The target is a rhodanese domain-containing protein from a bacterial candidate phylum, a family best known for sulfur transfer.

Target sequence: MKPKDLKSKITNKEEFILLDVREREEFEPENTIPGAQNMPMGKVFLEAAKGNLPKDKKIITICKKGGRCEIVARELEKKGYDIEHLEGGIDAWKEEAS

The binder is an antibody Fv, a heavy and a light variable domain that grip the target through loops called CDRs. Residues are numbered straight along each chain.

Starting design: VH: EVQLQESGAELMKPGASVKISCKATGYTFTEADMEWIKQRPGHSLEWIGEIRIRSGKTYYNEKVKGKVTFTADASSNTAYMQLSSLTSEDSAVYYCARNYSDDIYWGQGTTLTVSS VL: DIELTQSPATLSVTPGDSVSLSCRASQSIGMNVHWYQQKSHESPRLLIKYAFALVSGIPSRFSGSGSGTDFTLSINSVETEDFGVYFCQQVFRDPSTFGGGTKLDIK

A model of the two together, with the target as the first chain:
Amino acid sequence: MKPKDLKSKITNKEEFILLDVREREEFEPENTIPGAQNMPMGKVFLEAAKGNLPKDKKIITICKKGGRCEIVARELEKKGYDIEHLEGGIDAWKEEAS
Amino acid sequence: EVQLQESGAELMKPGASVKISCKATGYTFTEADMEWIKQRPGHSLEWIGEIRIRSGKTYYNEKVKGKVTFTADASSNTAYMQLSSLTSEDSAVYYCARNYSDDIYWGQGTTLTVSS
Amino acid sequence: DIELTQSPATLSVTPGDSVSLSCRASQSIGMNVHWYQQKSHESPRLLIKYAFALVSGIPSRFSGSGSGTDFTLSINSVETEDFGVYFCQQVFRDPSTFGGGTKLDIK
Repeated sequence: MKPKDLKSKITNKEEFILLDVREREEFEPENTIPGAQNMPMGKVFLEAAKGNLPKDKKIITICKKGGRCEIVARELEKKGYDIEHLEGGIDAWKEEAS
Repeated sequence: EVQLQESGAELMKPGASVKISCKATGYTFTEADMEWIKQRPGHSLEWIGEIRIRSGKTYYNEKVKGKVTFTADASSNTAYMQLSSLTSEDSAVYYCARNYSDDIYWGQGTTLTVSS
Repeated sequence: DIELTQSPATLSVTPGDSVSLSCRASQSIGMNVHWYQQKSHESPRLLIKYAFALVSGIPSRFSGSGSGTDFTLSINSVETEDFGVYFCQQVFRDPSTFGGGTKLDIK
């Protein structure tokens, strides 16, 4: 999805899980999208294999430029997750006008 | 189809400045970032930095401390790298690389030779 | 800066052989490694993103694996167009850094 689409979902208070798949060292409360949980890409794959990620909720993945989160979304979609990535990542989000 | 066309080879004297261009076609220029990479003969590739085209914000490798300046002109779809105070250490091939969501496409390179 | 060490420096093979190229990071970088191919007088071409993700248009004989400090690029049944130099790049911390390369030569 594009940054505009995610802004609309947040404004409309839609229910979804927001996963920041950057490494822990990259994650700061000020440097992410409000409501995001940090789960590095490698850990997302491990938790999915353990069955610890919900398949009954929409998951939106974010990262810095959109590459990592796209990879996570594509791989988990193959496993039946309702999952989508933020195109252009946090960098594009920050450049989107309100 | 993405294409990055860099400016032609440059032969420069020590102490001069040079501006290398990278003209982009085949994508929306302002939706991607431009990275710059140096390759000297007998050395590994060296990341110089990036410019976020939409915002104009720049990030430089600390090792290039004031040697390099990135600019971009959205009206001509062209990114620029200026190198100042040239020395023989600046002789290398310089690549621009478009980064769109970690899909990275490289230009053909610009050879810079600095000799007296 | 994070140092990447590639080995071997040169690997001589016959078309049809399968090979593995190593990239080792000086500290843990998660999965934050890209792999490139550079042929003589050409620019680098991105093969693998984030240790394992094959780039669209790259032949499936290429694969990547690893996490932490040890990463591998594998080529199953090398073809004549595969000869050249292979680089790894860490994309974990600025400044991004590259390995010294592995030259894949025909035997």

Nobody has tested any of this binding in the laboratory: the structures and the outcomes alike are computed.

In the starting pose, the heavy chain faced a strongly charged patch. Its D33 and E50 formed salt bridges with the target's K65, R52 paired with D91, and R54 paired with E95. In the third heavy loop, S101 hydrogen-bonded to the backbone of K65 and D102 to the backbone of G67. The light chain covered a greasier area: M31 and Y50 lay against M41, while Y50, F52 and A53 rested on I71. N32 hydrogen-bonded to E23, and F92 sat against E23 and E25.

Each step below made one or more changes to the best design so far, called the working design. Try guessing each result from the changes before reading on.

## Step 1: heavy 101 and light 31

The changes were S to N at heavy position 101, in CDR-H3, and M to F at light position 31, in CDR-L1. The interaction made by this variant was predicted to gain a great deal of strength over the starting design, so it became the working design. The old S101 had one hydrogen bond, to the backbone of K65. N101 instead bonded to the side chains of E70 and H85 and the backbone of G88, and rested on G66. Asparagine's larger polar group probably helped it reach more partners. F31 stayed against M41, as the methionine had. Heavy E31 also gained a salt bridge with K2. The two changes came together, so their shares are unknown.

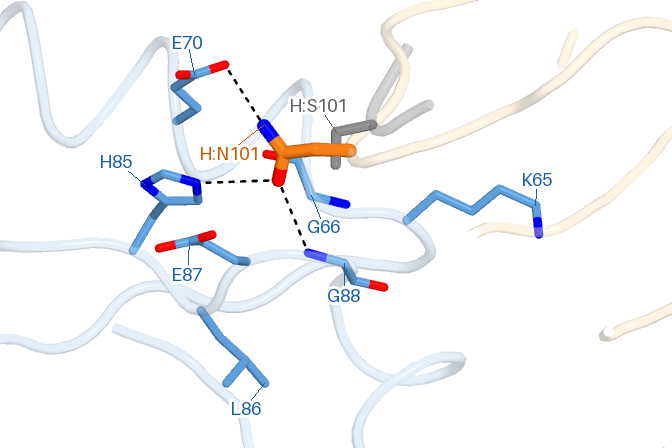
Heavy S to N at position 101, with the old side chain gray, the new one orange, and target residues including E70, H85 and G88 blue. Dashes in these pictures mark polar contacts in a single prediction; a bond that most other predictions lack is treated as absent in the text.

## Step 2: heavy 52

Here R became S at heavy position 52, in CDR-H2. Change in predicted binding: a decrease, and a plain one, so the working design stayed put. R52 had formed a salt bridge with D91 and lain against D91 and E95, despite sitting near the like-charged K64 and K65. S52 kept only a hydrogen bond to E95. The likely reason is that a small neutral side chain cannot replace arginine's charge pairing with D91.

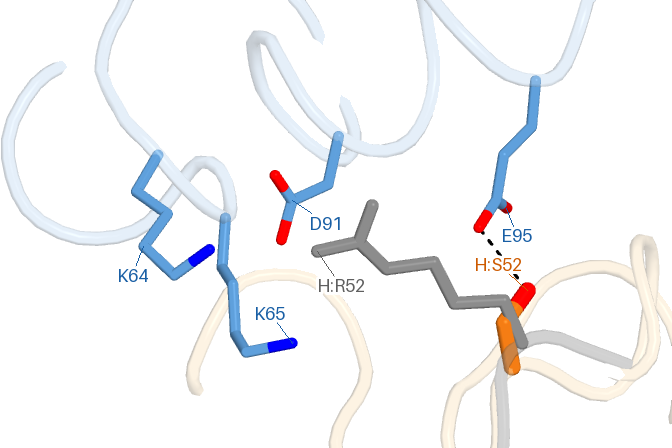
Heavy R to S at position 52, near target residues K64, K65, D91 and E95.

## Step 3: heavy 55 and heavy 101

This step combined S to N at heavy position 55, in CDR-H2, with N back to S at heavy position 101. Following these changes, the binder was expected to hold the target much less tightly, and they were dropped. S55 had bonded to E95 through both its backbone and its side chain; N55 kept only the side-chain bond. S101 returned to its single bond with the backbone of K65, giving up E70, H85 and G88. The salt bridge from heavy E31 to K2 and the bond from heavy Y100 to E87 also vanished. Fewer polar contacts fit the result, though the pair cannot be separated here.

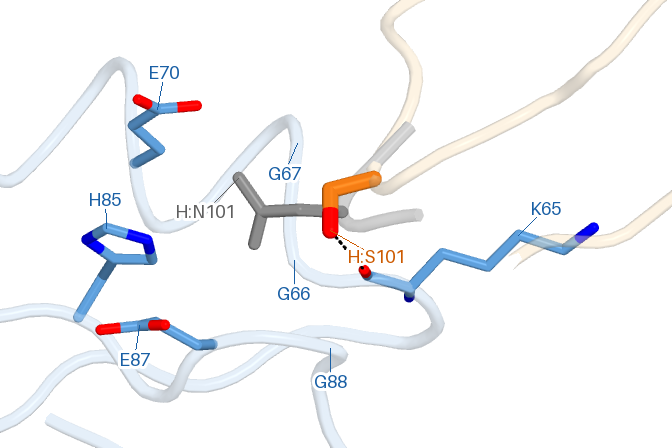
Heavy N to S at position 101, with target residues including K65, E70, H85 and G88.

## Step 4: heavy 102

D became H at heavy position 102, in CDR-H3. Given this change, the model expected sharply diminished binding, so D102 remained. That aspartate's side chain had hydrogen-bonded to the backbone of G67 and lain against the same glycine. With histidine, the model could not settle on a pose, so no new contacts can be read. Histidine is bulkier and lacks aspartate's negative charge, which may have suited this spot poorly.

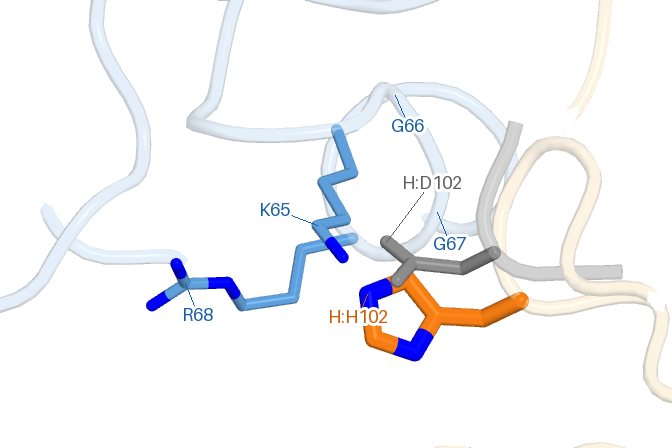
Heavy D to H at position 102, near target residues K65, G66, G67 and R68.

## Step 5: heavy 55

S to N at heavy position 55 was now tried alone. It left the antibody a weaker binder by prediction, by a plain margin, and the working design kept its serine. N55 still bonded to E95 through its side chain and now lay against it too, but the backbone bond made by S55 was gone. Losing that bond may explain the drop. Nearby, R52 exchanged its packing against E95 for a salt bridge with it, which evidently did not compensate.

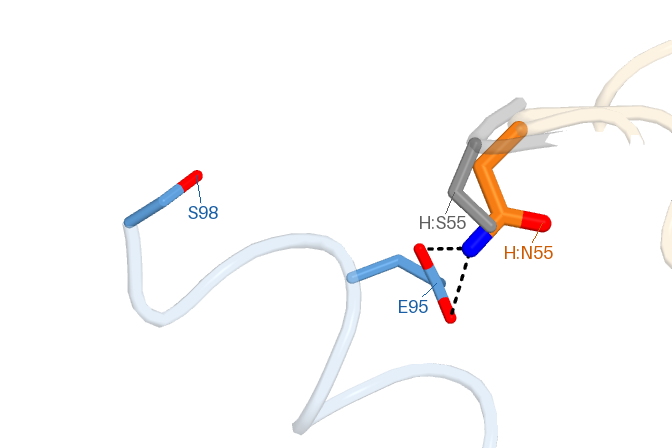
Heavy S to N at position 55, near target residues E95 and S98.

## Step 6: heavy 52 and heavy 99

The changes were R to E at heavy position 52 and N to D at heavy position 99, in CDR-H3. Together they appeared, in the model, to compromise binding badly, and neither was kept. R52 had its salt bridge with D91, while N99 only grazed K65. No reliable pose emerged for the variant. Reversing the charge at position 52 would set glutamate against the acidic D91 and E95, a plausible source of trouble, but the effect of D99 cannot be told apart.

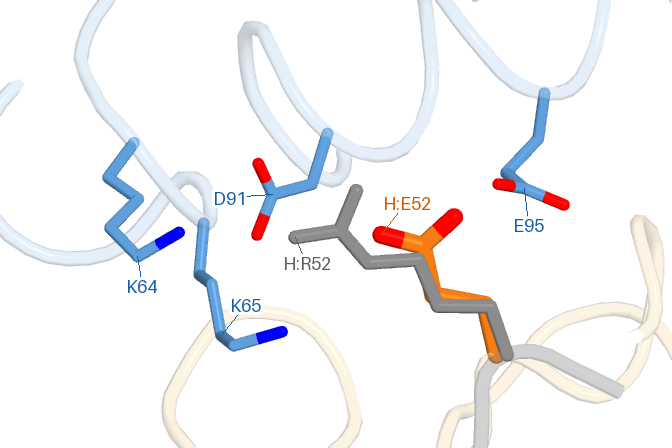
Heavy R to E at position 52, laid onto the earlier design's pose, near target residues K64, K65, D91 and E95.

## Step 7: heavy 32

A became D at heavy position 32, in CDR-H1. The interaction made by this variant was predicted to lose much of its strength against the working design, which therefore went forward unchanged. A32 had no steady contact with the target, and the aspartate version gave no dependable pose. The contacts therefore do not explain the loss. The lesson is only that a residue away from the target can still matter to the prediction.

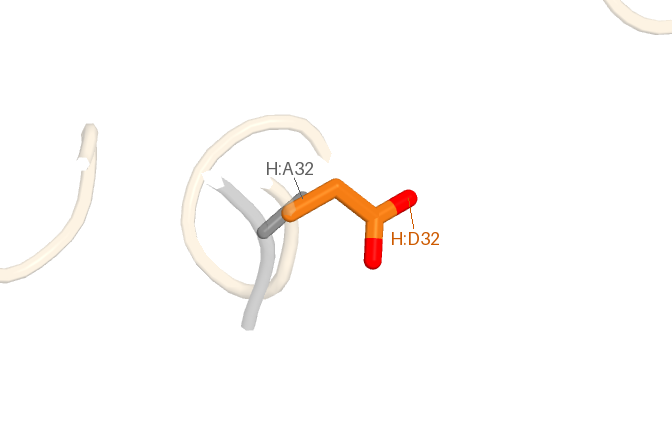
Heavy A to D at position 32, with no target residue close enough to be drawn.

## Step 8: heavy 52 and heavy 101

R to E at heavy position 52 was paired with N to S at heavy position 101. Change in predicted binding: a decrease, plain in size, so both residues stayed as they were. This time there was a pose to examine. E52 sat near D91 and E95, both of its own charge, where R52 had bridged to D91. S101 again made just one bond, to the backbone of K65. Repulsion at position 52 probably contributed, alongside the lost bonds at 101, but the two were not tested apart.

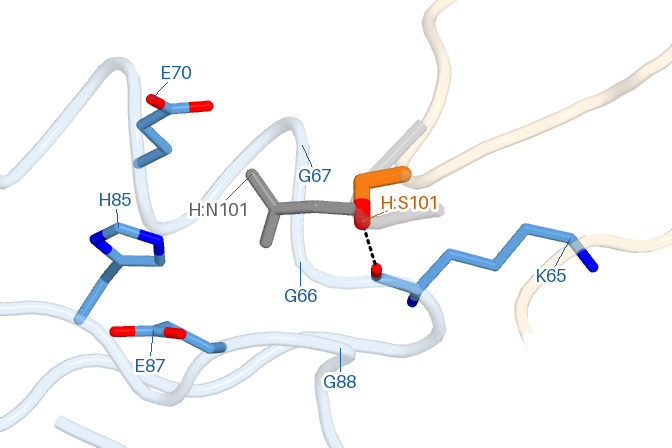
Heavy N to S at position 101, in the variant that also carried E52, with target residues including K65, E70, H85 and G88.

## Step 9: heavy 100

Y became N at heavy position 100, in CDR-H3. Following this change, the binder was expected to bind the target far less tightly, and the tyrosine was retained. Y100 had hydrogen-bonded to E87. The asparagine version had no trustworthy pose, so the fate of that bond is unknown. Asparagine is also polar but smaller and not aromatic, so it may have been too short to do tyrosine's job.

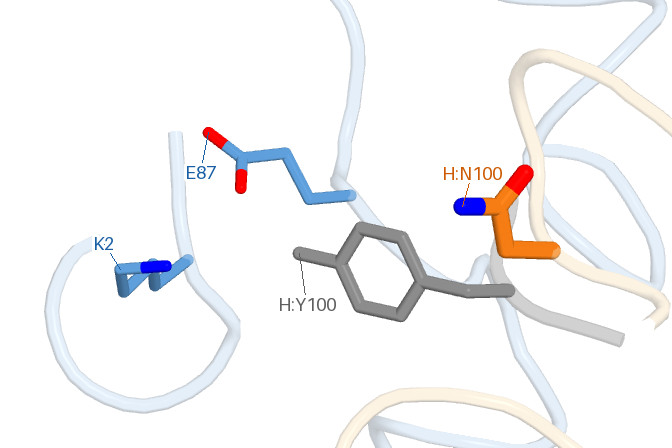
Heavy Y to N at position 100, near target residues K2 and E87.

## Step 10: heavy 100, heavy 101 and light 52

Three changes were made: Y to E at heavy position 100, N to T at heavy position 101, and F to T at light position 52, in CDR-L2. Given these, the model expected greatly diminished binding, and all three were set aside. They replaced a tyrosine bonded to E87, the well-connected N101, and a phenylalanine resting on M41 and I71. No clear pose resulted. Placing E100 near acidic E87 would invite repulsion, one possible factor among three.

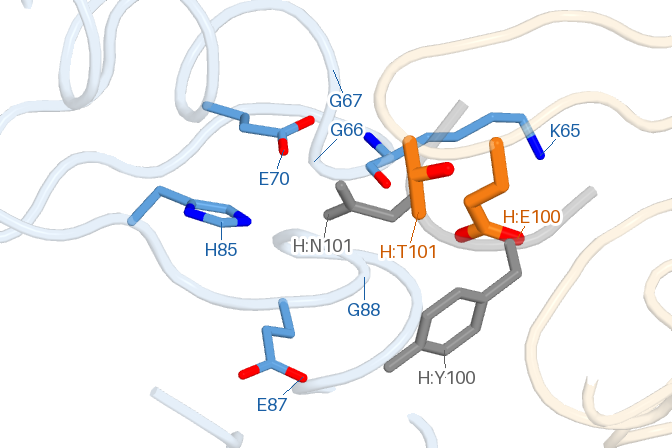
Heavy Y to E at position 100 and N to T at position 101, with target residues including E70, H85 and E87.

## Step 11: heavy 52 and heavy 101

The changes were R to P at heavy position 52 and N to S at heavy position 101. They left the antibody a much weaker binder in the model's estimate, so the working design was not altered. Proline has no charge to pair with D91, and serine is smaller than the asparagine that reached E70, H85 and G88. Either loss could matter, but the pose was too uncertain to show what replaced them.

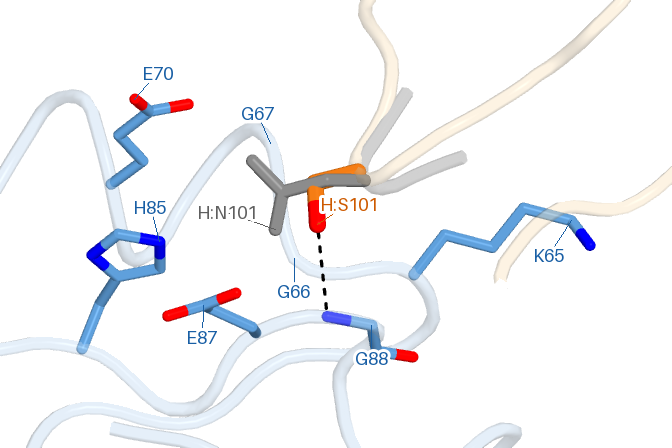
Heavy N to S at position 101, in the variant that also carried P52, with target residues including K65, E70, H85 and G88.

## Step 12: light 52 and light 92

In the light chain, F became A at position 52 and F became I at position 92, in CDR-L3. The pair appeared, by prediction, to compromise binding severely, and both phenylalanines stayed. F52 had covered M41 and I71, while F92 had lain against E23, E25 and E26. The new pose was unreliable. Both changes removed an aromatic ring, and alanine in particular offers little surface to cover greasy residues, but the blame cannot be divided.

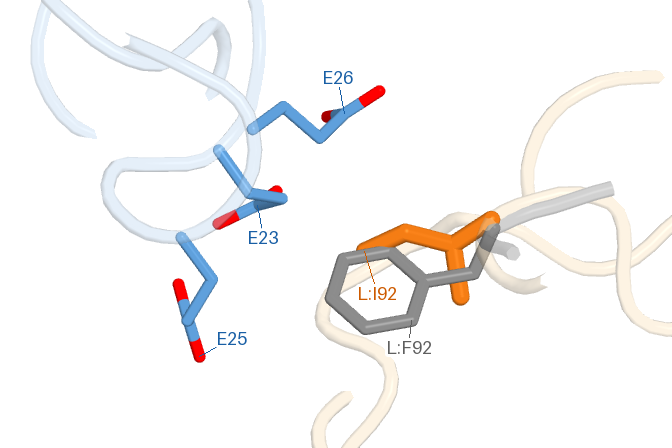
Light F to I at position 92, near target residues E23, E25 and E26.

## Step 13: heavy 31

E became T at heavy position 31, in CDR-H1. The interaction made by this variant was predicted to lose a large part of its strength against the working design, so E31 was kept. The glutamate had formed a salt bridge with K2; the threonine touched nothing steadily. Lacking a charge, threonine could not replace that pairing, the likeliest cause. Contacts from R54 and the backbone of S55 to E95 were lost as well.

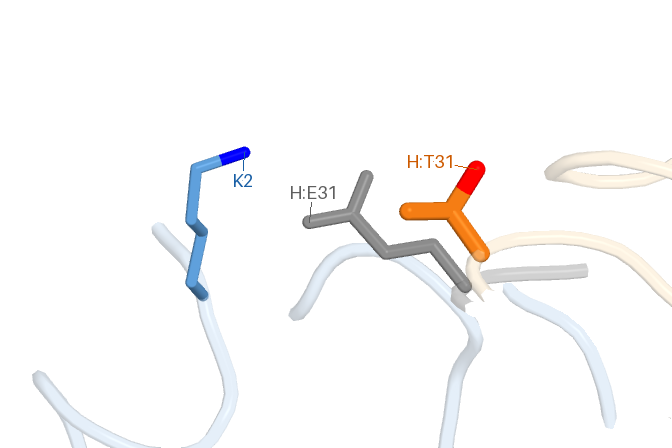
Heavy E to T at position 31, near target residue K2.

## Step 14: heavy 52 and light 52

R to N at heavy position 52 was joined by F to W at light position 52. Change in predicted binding: a large decrease, and neither was adopted. N52 made only a faint contact with E95, without the salt bridge to D91. W52 still rested on I71 but exchanged M41 for F45. The lost charge pairing at heavy 52 is a reasonable suspect; whether the larger tryptophan also hurt is unclear.

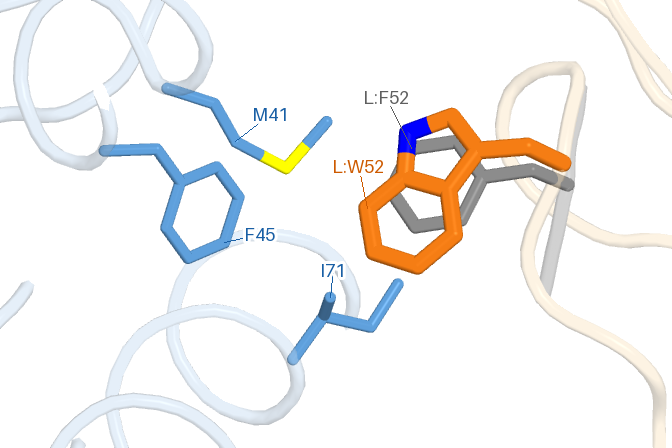
Light F to W at position 52, near target residues M41, F45 and I71.

## Step 15: heavy 54

R became P at heavy position 54, in CDR-H2. Following this change, the binder was expected to hold the target more tightly, by a plain margin, and P54 joined the working design. R54 had lain against E95, its original salt bridge having gone in step 1, and proline lay against the same residue. The contacts hardly differ, so they do not explain the gain. Proline's stiffness may have steadied the loop, but that is a guess.

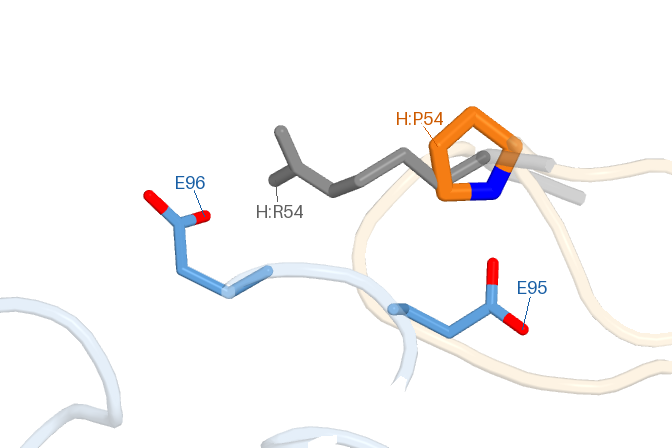
Heavy R to P at position 54, near target residues E95 and E96.

## Step 16: heavy 33, heavy 55 and light 32

The changes were D to Y at heavy position 33, in CDR-H1, S to R at heavy position 55, and N to D at light position 32, in CDR-L1. Given all three, the model expected improved binding, again by a plain margin, and they were carried forward. D33 had bridged to K65 but sat near like-charged D91; Y33 lay against K65 and E95 and hydrogen-bonded to E95. R55 lay against E95 and bonded to its backbone. D32 turned a hydrogen bond with R68 into a salt bridge, though E26 was a like-charged neighbor. Better charge matching at R55 and D32 may have helped, but no change was isolated.

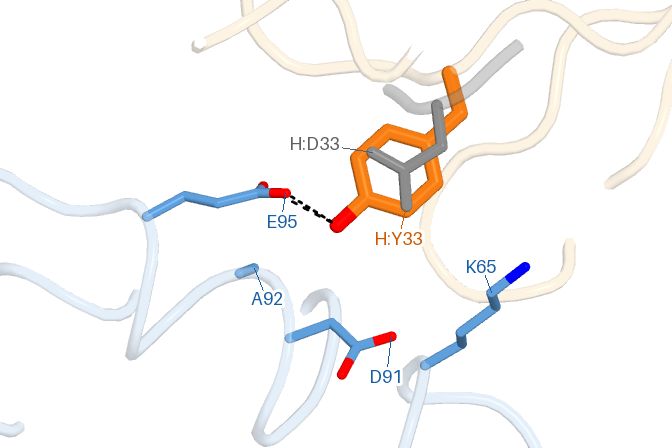
Heavy D to Y at position 33, near target residues K65, D91, A92 and E95.

## The finished design

The design from step 16 was the overall best, predicted to bind far better than the starting one. It carries seven changes: Y33, P54, R55 and N101 in the heavy chain, and F31 and D32 in the light chain, with every other residue as it began.

Final design: VH: EVQLQESGAELMKPGASVKISCKATGYTFTEAYMEWIKQRPGHSLEWIGEIRIPRGKTYYNEKVKGKVTFTADASSNTAYMQLSSLTSEDSAVYYCARNYNDDIYWGQGTTLTVSS VL: DIELTQSPATLSVTPGDSVSLSCRASQSIGFDVHWYQQKSHESPRLLIKYAFALVSGIPSRFSGSGSGTDFTLSINSVETEDFGVYFCQQVFRDPSTFGGGTKLDIK

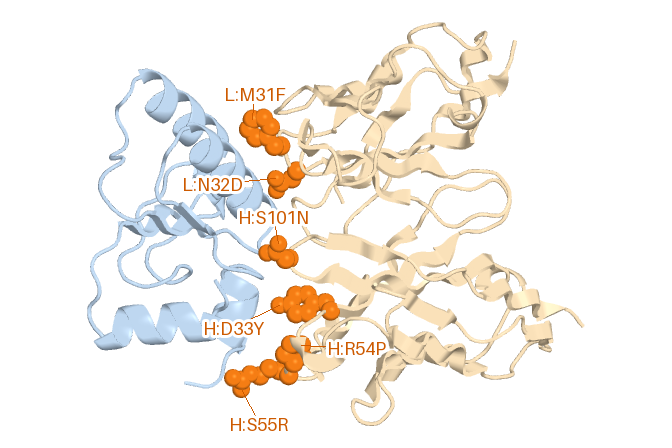
The whole final complex, target pale blue and binder pale orange, with the side chains that differ from the start as orange spheres.

## What this target wants from a binder

The predictions favor matching charges across the heavy chain's side of the interface. Position 31 wants an acid for K2. Position 52 wants arginine for D91: every replacement tried there fared worse, though only serine was tested alone. Around E95, the favored set was Y33, P54 and R55. Proline earned its place alone, while the other two arrived together with light D32. Asparagine at 55 was unfavorable by itself.

In the third heavy loop, the predictions favor keeping Y100 near E87 and D102 against G67. N101, with its bonds to E70, H85 and G88, looks valuable, but it was always changed alongside something else.

The light chain appears to want aromatic cover at 31 and 52 over M41 and I71, and an acid at 32 for R68. These preferences are less certain, since none was tested alone; the same goes for F92.

What to avoid is acid facing D91 and E95, small or neutral stand-ins for the paired charges, and a new charge at heavy 32, even though that residue makes no steady contact.